The binder covers a patch of strands and loops on a bacterial dTDP-4-dehydrorhamnose 3,5-epimerase, where hydrophobic side chains and exposed backbone lie beside a polar, charged loop. The binder is a nanobody of 113 residues. All structures and outcomes here come from computation, and none has been confirmed by experiment.

Target sequence: MIDGVLLTPLKRVYHPSGDILHAMKASSPGFHGFGEAYFSLIKKDFIKGWKRHNRLTLNLIVPVGSIRFVICDDRYKENNTPEFLDVIIDKDNYVRLTIPPGVWVCFKGLEETNLLMNIIAEEHDMAESDNIPLEAINFSF

Starting nanobody: QVQLQESGGGLVQPGGSLRLSCAASGTILSYNSMGWYRQAPGKERELVASIYTGGQTVYAESVEGRFTISRDNVKNTLYLQMNSLKPEDTAMYYCRDQSKGSWGQGTQVTVSS

Co-folded model of the target and the binder:
């Protein structure tokens, strides 16, 4: 398991008019305070990434659709090959994904409409993140 | 494509044990996140256990301490060891490739005296 990555099961509470999907509590593992929350949409078969935050921990929730996340940890590549996590988050695997600083992430939309929410402890700052092309990391989608 | 085939279900008395298997083709299970699910009559399908890329496991509260998810990389097979079975464990059990999204066809587990 990649050091510092968490997969935290979230409650989905049935209601006949529409379910309540829990997301984040102040007591939740991976919560480092609130600075910003935003939604990201991704169309079916499109991939965003790779992106790495150098200071921020990400807390990602998928309330709508199905998103395949691939996480690459190359922080220790001098001693080991990179480690990967490859997981679909959707209604059948409703979890919050916590990603520590220094780890690469990309994600692929699997349904027609796919929505994630990211909760971070500080307001976003483009200077603390990096982007590289998909082919820069050796992973077969 | 990915194909998943469950086996090992059956009829067992309360307190008994079963080991479910999920044989995979078209994918290498050691690279993927995998899960076992169950669906009892009249209920929604629920996650029982997950094993993620890199080996971390997560269990539903109702089965923790009694069930163990594992995989055999040589046989490319996912397992669910079910001990101390209870009547409420009666369900159709499914494996899912949580990296590729594929489901097996299911194997029935019935716990009855």
């Amino acid at each position: 398991m990649i050091d510092g990555v968490l997969l935290t099961p979230l409650k989905r509470v049935y209601h006949p008019s529409g379910d309540i999907l829990h997301a984040m509590k102040a007591s939740s593992p991976g919560f480092h305070g609130f600075g910003e929350a935003y939604f990201s949409l991704i169309k079916k078969d499109f991939i965003k990434g790779w992106k790495r935050h150098n200071r921020l921990t990400l807390n990602l929730i998928v309330p709508v659709g199905s998103i395949r996340f691939v996480i690459c940890d190359d922080r220790y590549k001098e001693n080991n090959t990179p480690e990967f996590l490859d997981v679909i988050i959707d209604k059948d695997n409703y979890v919050r994904l916590t990603i520590p600083p220094g780890v690469w992430v990309c994600f692929k939309g699997l349904e027609e409409t796919n929505l994630l929410m990211n909760i971070i402890a500080e307001e976003h700052d483009m200077a603390e993140s990096d982007n590289i092309p998909l082919e820069a990391i050796n992973f077969s989608f | 494509q990915v194909q998943l085939q469950e086996s090992g279900g059956g009829l067992v008395q309360p307190g008994g044990s079963l080991r479910l298997s999920c044989a995979a083709s078209g994918t290498i299970l050691s690279y993927n996140s995998m899960g076992w699910y169950r669906q009892a009559p009249g209920k929604e399908r629920e996650l029982v256990a997950s094993i993620y890329t890199g080996g971390q496991t997560v269990y539903a509260e109702s089965v923790e301490g009694r069930f163990t998810i594992s995989r055999d990389n040589v046989k490319n097979t996912l397992y669910l060891q079910m001990n101390s079975l209870k009547p409420e464990d009666t369900a159709m059990y499914y494996c899912r490739d949580q990296s590729k999204g594929s489901w097996g066809q299911g194997t029935q587990v019935t716990v009855s005296s």

Numbering runs sequentially along each chain and follows no antibody scheme. On the target, the patch comprises the strand from Phe84 to Ile88, the loop from Asp90 to Asn93, and neighbours including Met1, Leu7, Pro9 and Arg68. The starting design is the first running best.

## Trial 1: S50L and S99R

The binder's Ser50, in CDR2, grazes target Asn93. Its Ser99, in CDR3, rests against target Asp86 and hydrogen-bonds to that residue's backbone, while its own backbone bonds to target Arg68. Following S50L and S99R, the target is predicted to be bound far worse than by the running best, so both edits are dropped. The variant has no reliable placement, though two larger side chains may crowd sites that suit small ones.

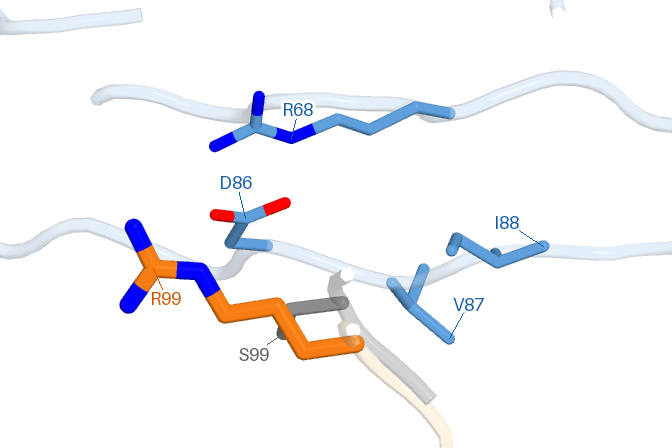
S99R beside target Arg68, Asp86, Val87 and Ile88, with the old side chain gray, the new one orange and target residues blue. The close-ups each come from a single predicted structure, whose polar contacts are dashed; some don't hold up in repeat predictions, and the text doesn't count them.

## Trial 2: Y52F and R96H

Tyr52 in CDR2 lies against target Leu7 and Val87, and Arg96 in CDR3 forms a salt bridge with target Asp90. Together, Y52F and R96H greatly weaken predicted affinity, and neither is kept. The new contacts are uncertain. Histidine is shorter and mostly neutral, so loss of the salt bridge is plausible, but the missing tyrosine hydroxyl could also matter.

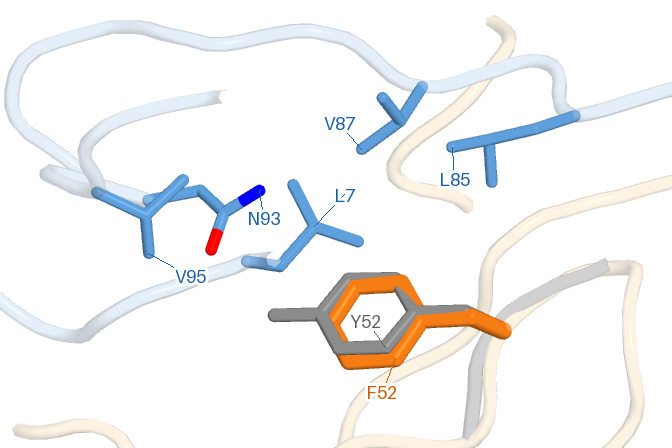
Y52F laid onto the earlier design's pose, near target Leu7, Leu85 and Val87.

## Trial 3: Y31H and Q56L

Tyr31 in CDR1 makes no lasting contact, while Gln56 in CDR2 touches target Met1. The Y31H and Q56L variant is modelled as a far worse binder than the running best and is set aside. It settles into no clear pose, and the original contacts do not explain so large a loss.

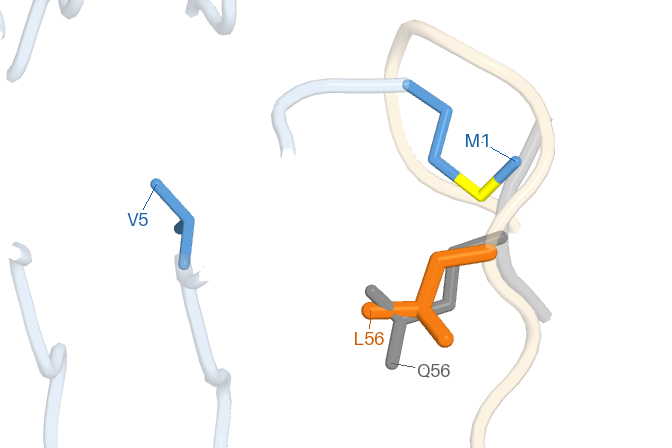
Q56L with target Met1 and Val5.

## Trial 4: K100E and G101W

In CDR3, Lys100 sits near the like charge of target Arg68, and Gly101 brushes target Ile88. With K100E and G101W, the expected hold on the target is far looser, so the running best stands. No dependable pose emerges. Glutamate should suit a neighbouring arginine, but any benefit may be outweighed by replacing a flexible glycine with bulky tryptophan.

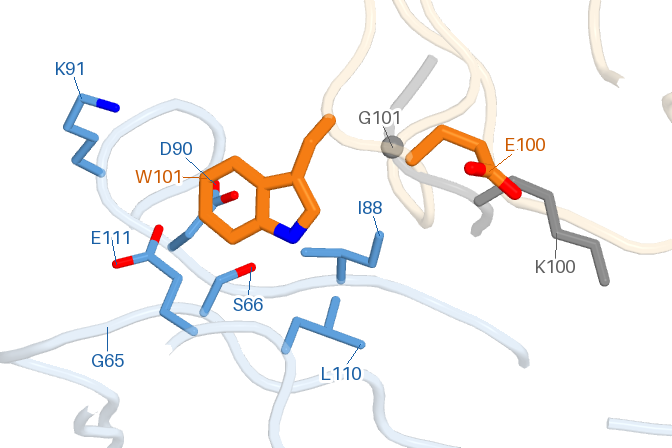
G101W and K100E superimposed on the earlier pose, near target Ser66, Ile88, Asp90 and Lys91.

## Trial 5: N32H and K100S

Asn32 in CDR1 has no consistent partner on the target, and the binder's Lys100 again faces target Arg68. Following N32H and K100S, the target is expected to be bound worse than by the running best, and the pair is discarded. The binding geometry is unresolved. Removing the positive charge is evidently not enough in this pairing, and the contacts offer no clear cause.

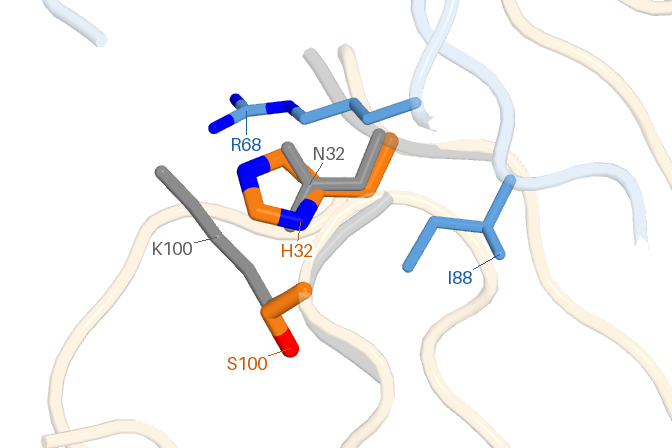
K100S and N32H with target Arg68 and Ile88.

## Trial 6: Q98I and S99T

Gln98 in CDR3 pairs backbone to backbone with target Ile88, and both touches and hydrogen-bonds to target Asn93. Next to it, Ser99 bonds to target Asp86 and Arg68. Q98I with S99T sharply weakens computed affinity and is not carried forward. The model cannot place this variant with confidence. Both new side chains branch close to the backbone, which might disturb its fit along the target strand.

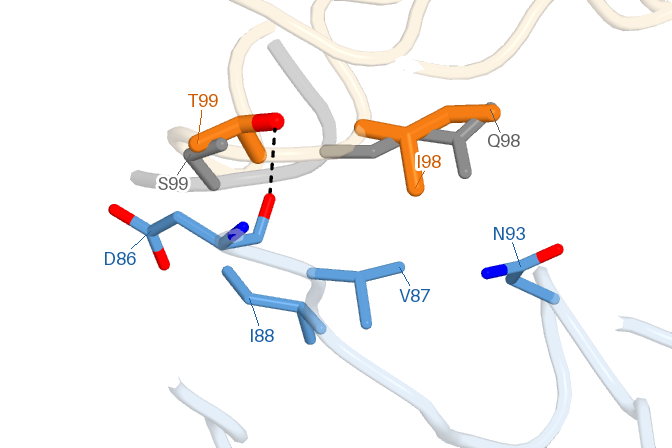
S99T and Q98I with target Asp86, Val87, Ile88 and Asn93.

## Trial 7: Q98I and K100T

These edits replace the binder's Gln98, which engages target Ile88 and Asn93, and its Lys100, near target Arg68. The Q98I and K100T variant is predicted to be a much worse binder than the running best, which stays. Its contacts cannot be assigned. Isoleucine at 98 is a shared suspect with the previous trial, although it has not been tested alone.

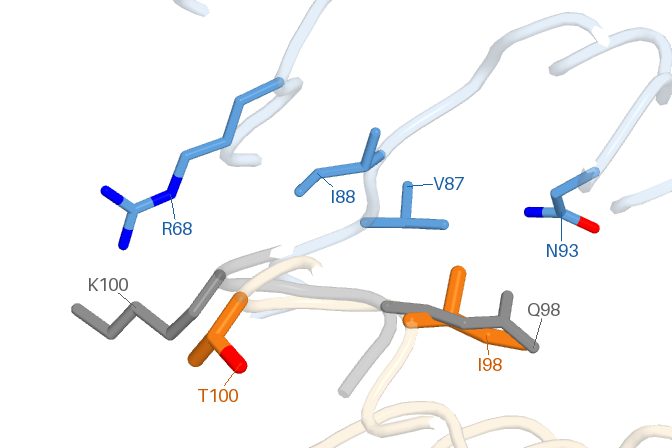
Q98I and K100T with target Arg68, Val87, Ile88 and Asn93.

## Trial 8: Q98E and K100T

The same CDR3 residues change: Gln98, beside target Ile88 and Asn93, and Lys100, beside target Arg68. With Q98E and K100T, the modelled hold is far looser, and both edits are left behind. No trustworthy pose results. Glutamate may be unwelcome near the target's acidic loop, but K100T could contribute both here and in trial 7.

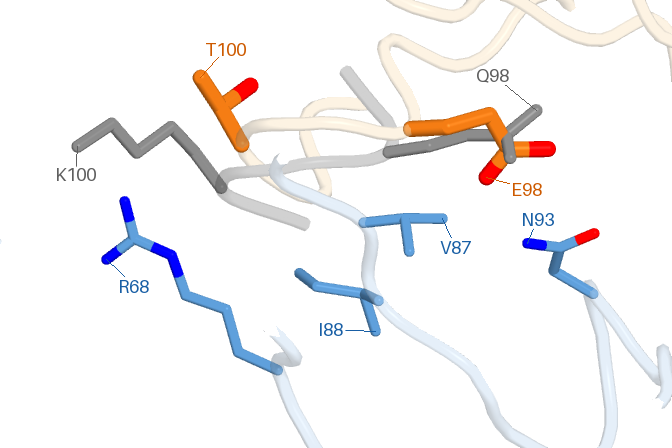
Q98E and K100T with target Arg68, Val87, Ile88 and Asn93.

## Trial 9: S50Y and T53I

In CDR2, Ser50 only just reaches target Asn93, while Thr53 sits against target Phe84 and Leu85 and hydrogen-bonds to the backbone of Asp86. Following S50Y and T53I, predicted binding is far worse than for the running best, so neither is retained. The pose is uncertain. Isoleucine lacks threonine's hydroxyl, and tyrosine may be too large for position 50.

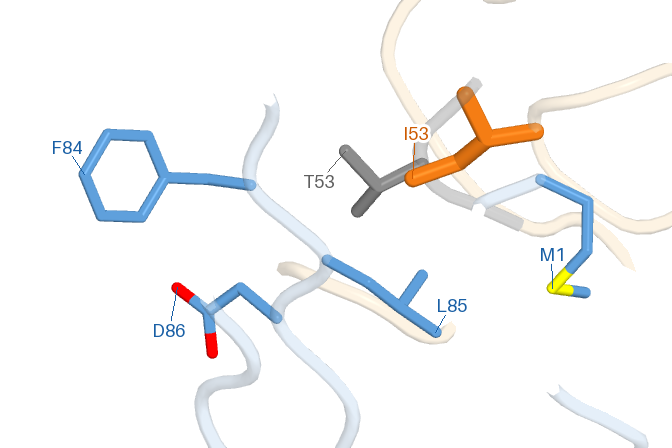
T53I with target Met1, Phe84, Leu85 and Asp86.

## Trial 10: S33N and Y52K

Ser33 in CDR1 bonds to the backbone of target Asp86 and touches Val87. The binder's Tyr52 covers target Leu7 and Val87. S33N with Y52K greatly lowers expected affinity and is rejected. No convincing complex forms in the model. Lysine probably suits the hydrophobic patch poorly, and asparagine may not reproduce serine's close backbone bond.

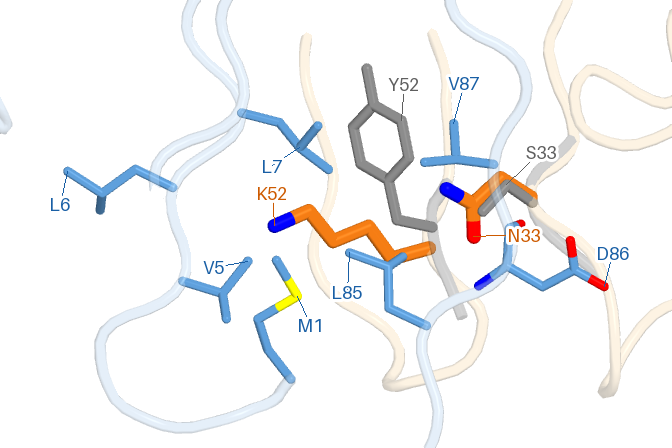
Y52K and S33N laid onto the earlier pose, near target Leu7, Leu85, Asp86 and Val87.

## Trial 11: Y52K and G101R

The binder's Tyr52 rests on target Leu7 and Val87, and its Gly101 lightly meets target Ile88. The Y52K and G101R variant is computed to be a far worse binder than the running best and is dropped. Its placement is unreliable. Every variant lacking Tyr52 has fared badly, suggesting that this residue matters, though each carries a second edit.

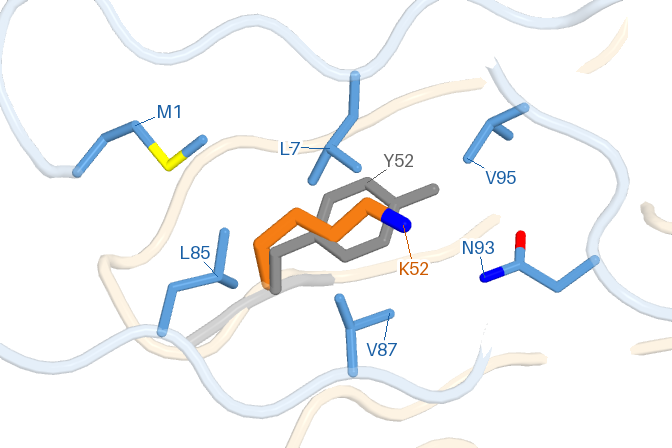
Y52K overlaid on the earlier pose, near target Leu7, Leu85, Val87 and Val95.

## Trial 12: T53F and Q98L

Thr53 in CDR2 contacts the target strand from Phe84 to Asp86, and Gln98 in CDR3 meets target Ile88 and Asn93. With T53F and Q98L, the predicted hold is far looser, leaving the running best unchanged. The new contacts are unclear. A phenyl ring may not fit against the strand, but the effects of the two edits cannot be separated here.

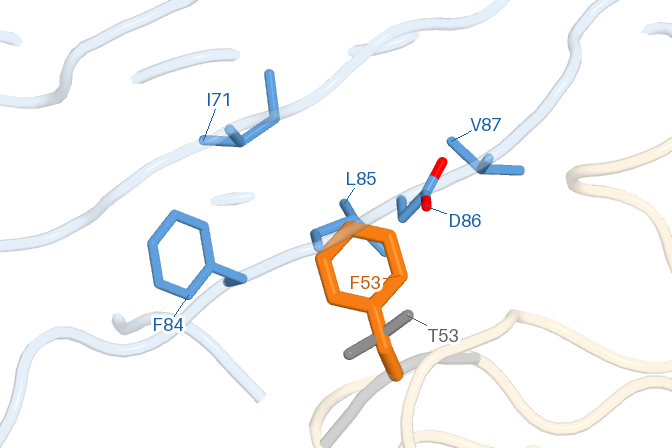
T53F placed on the earlier pose, near target Phe84, Leu85 and Asp86.

## Trial 13: Y31R and T53S

Tyr31 in CDR1 has no stable contact. Thr53 in CDR2 touches target Phe84 and Leu85 and bonds to the backbone of Asp86. Following Y31R and T53S, the target is predicted to be bound better than by the running best, and both edits are carried forward.

Ser53 keeps the backbone bond but gives up the packing, and Arg31 likewise finds no steady partner, just as the tyrosine did not. Elsewhere, the binder's Gln98 loses its hydrogen bond to target Asn93. Set against isoleucine and phenylalanine, serine suggests that position 53 prefers a small residue with a hydroxyl, but the contacts do not explain the gain.

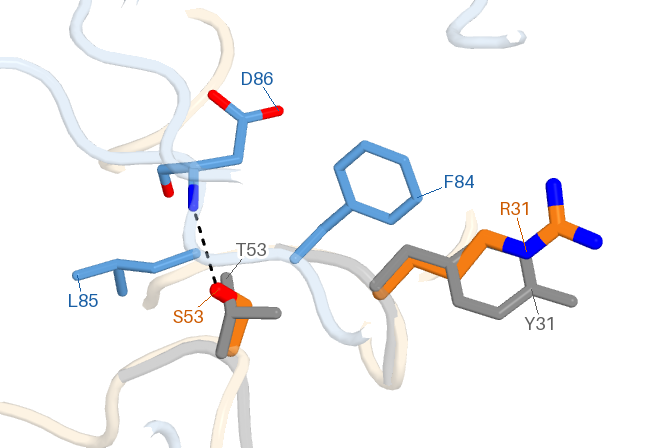
T53S and Y31R with target Phe84, Leu85 and Asp86.

## Trial 14: S50H and R96T

In the new running best, Ser50 still skims target Asn93 and Arg96 pairs with target Asp90. S50H with R96T strongly weakens modelled affinity, and neither edit is adopted. The pose is poorly defined. Threonine cannot form the salt bridge, a likely cost shared with trial 2, and histidine may crowd position 50.

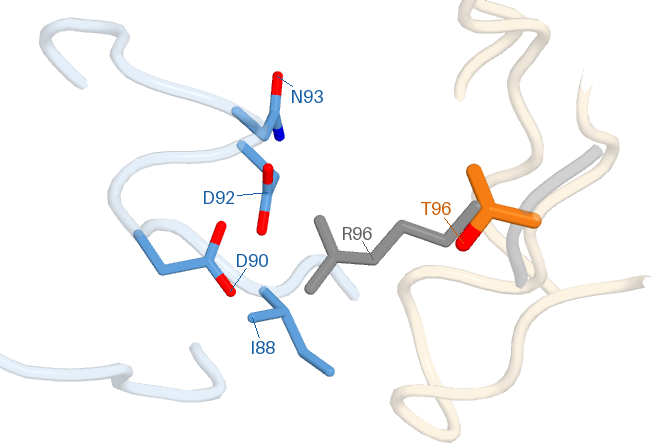
R96T laid onto the earlier pose, near target Ile88, Asp90, Asp92 and Asn93.

## Trial 15: S50D and Q98L

The binder's Ser50 makes marginal contact with target Asn93, while its Gln98 leans on that residue and pairs with the backbone of target Ile88. The S50D and Q98L variant is predicted to be a better binder than the running best and replaces it.

Asp50 now hydrogen-bonds to target Asn93. Leu98 keeps glutamine's contacts and adds packing against target Val87. In the framework, Tyr37 touches and bonds to target Asn93, giving up its bond to the backbone of Asp92, and Glu44 gains a salt bridge with target Lys91. The binder's Ser53 and Gly54 lose their bonds to the backbones of target Asp86 and Met1. Better engagement of the loop and added hydrophobic contact probably outweigh these losses, though neither edit can be credited alone. Since leucine is tolerated here, T53F becomes the likelier problem in trial 12.

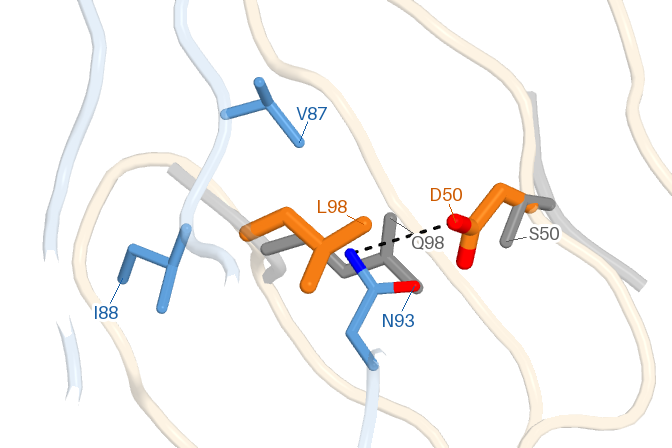
Q98L and S50D with target Val87, Ile88 and Asn93.

## The final design

The overall best carries Y31R, S50D, T53S and Q98L. It is predicted to bind far better than the start, with moderate confidence in the modelled interface.

Final sequence: QVQLQESGGGLVQPGGSLRLSCAASGTILSRNSMGWYRQAPGKERELVADIYSGGQTVYAESVEGRFTISRDNVKNTLYLQMNSLKPEDTAMYYCRDLSKGSWGQGTQVTVSS

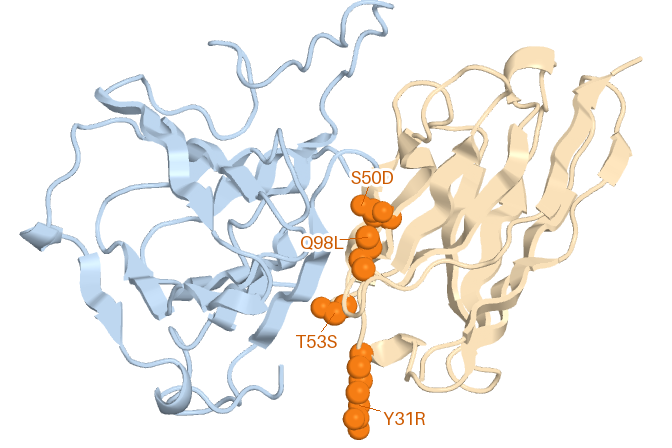
The whole final complex, with the target pale blue, the binder pale orange and side chains that differ from the start as orange spheres.

## What this target wants

Along the target's central strand, the predictions favor hydrogen bonds to exposed backbone from small hydroxyl-bearing residues. In the final model, the binder's Ser33 and Ser99 bond to target Asp86, and its Ser53 to target Phe84. Hydrophobic cover comes from Tyr52 over target Leu7, Leu85 and Val87, and from Leu98, which meets target Val87 while pairing with the backbone of Ile88.

At the target's loop, they favor complementary charges and polar partners: binder Arg96 for Asp90, Glu44 for Lys91, Arg45 for Asp92, and Asp50 and Tyr37 for Asn93.

Because every edit comes in a pair, preferences at single positions remain inferences. With that caution, the predictions disfavor bulky residues at binder positions 50, 53 and 101, replacing Tyr52, Arg96 or Ser99, and isoleucine or glutamate at 98. They also give no support for removing the binder's Lys100 merely because a like charge lies nearby.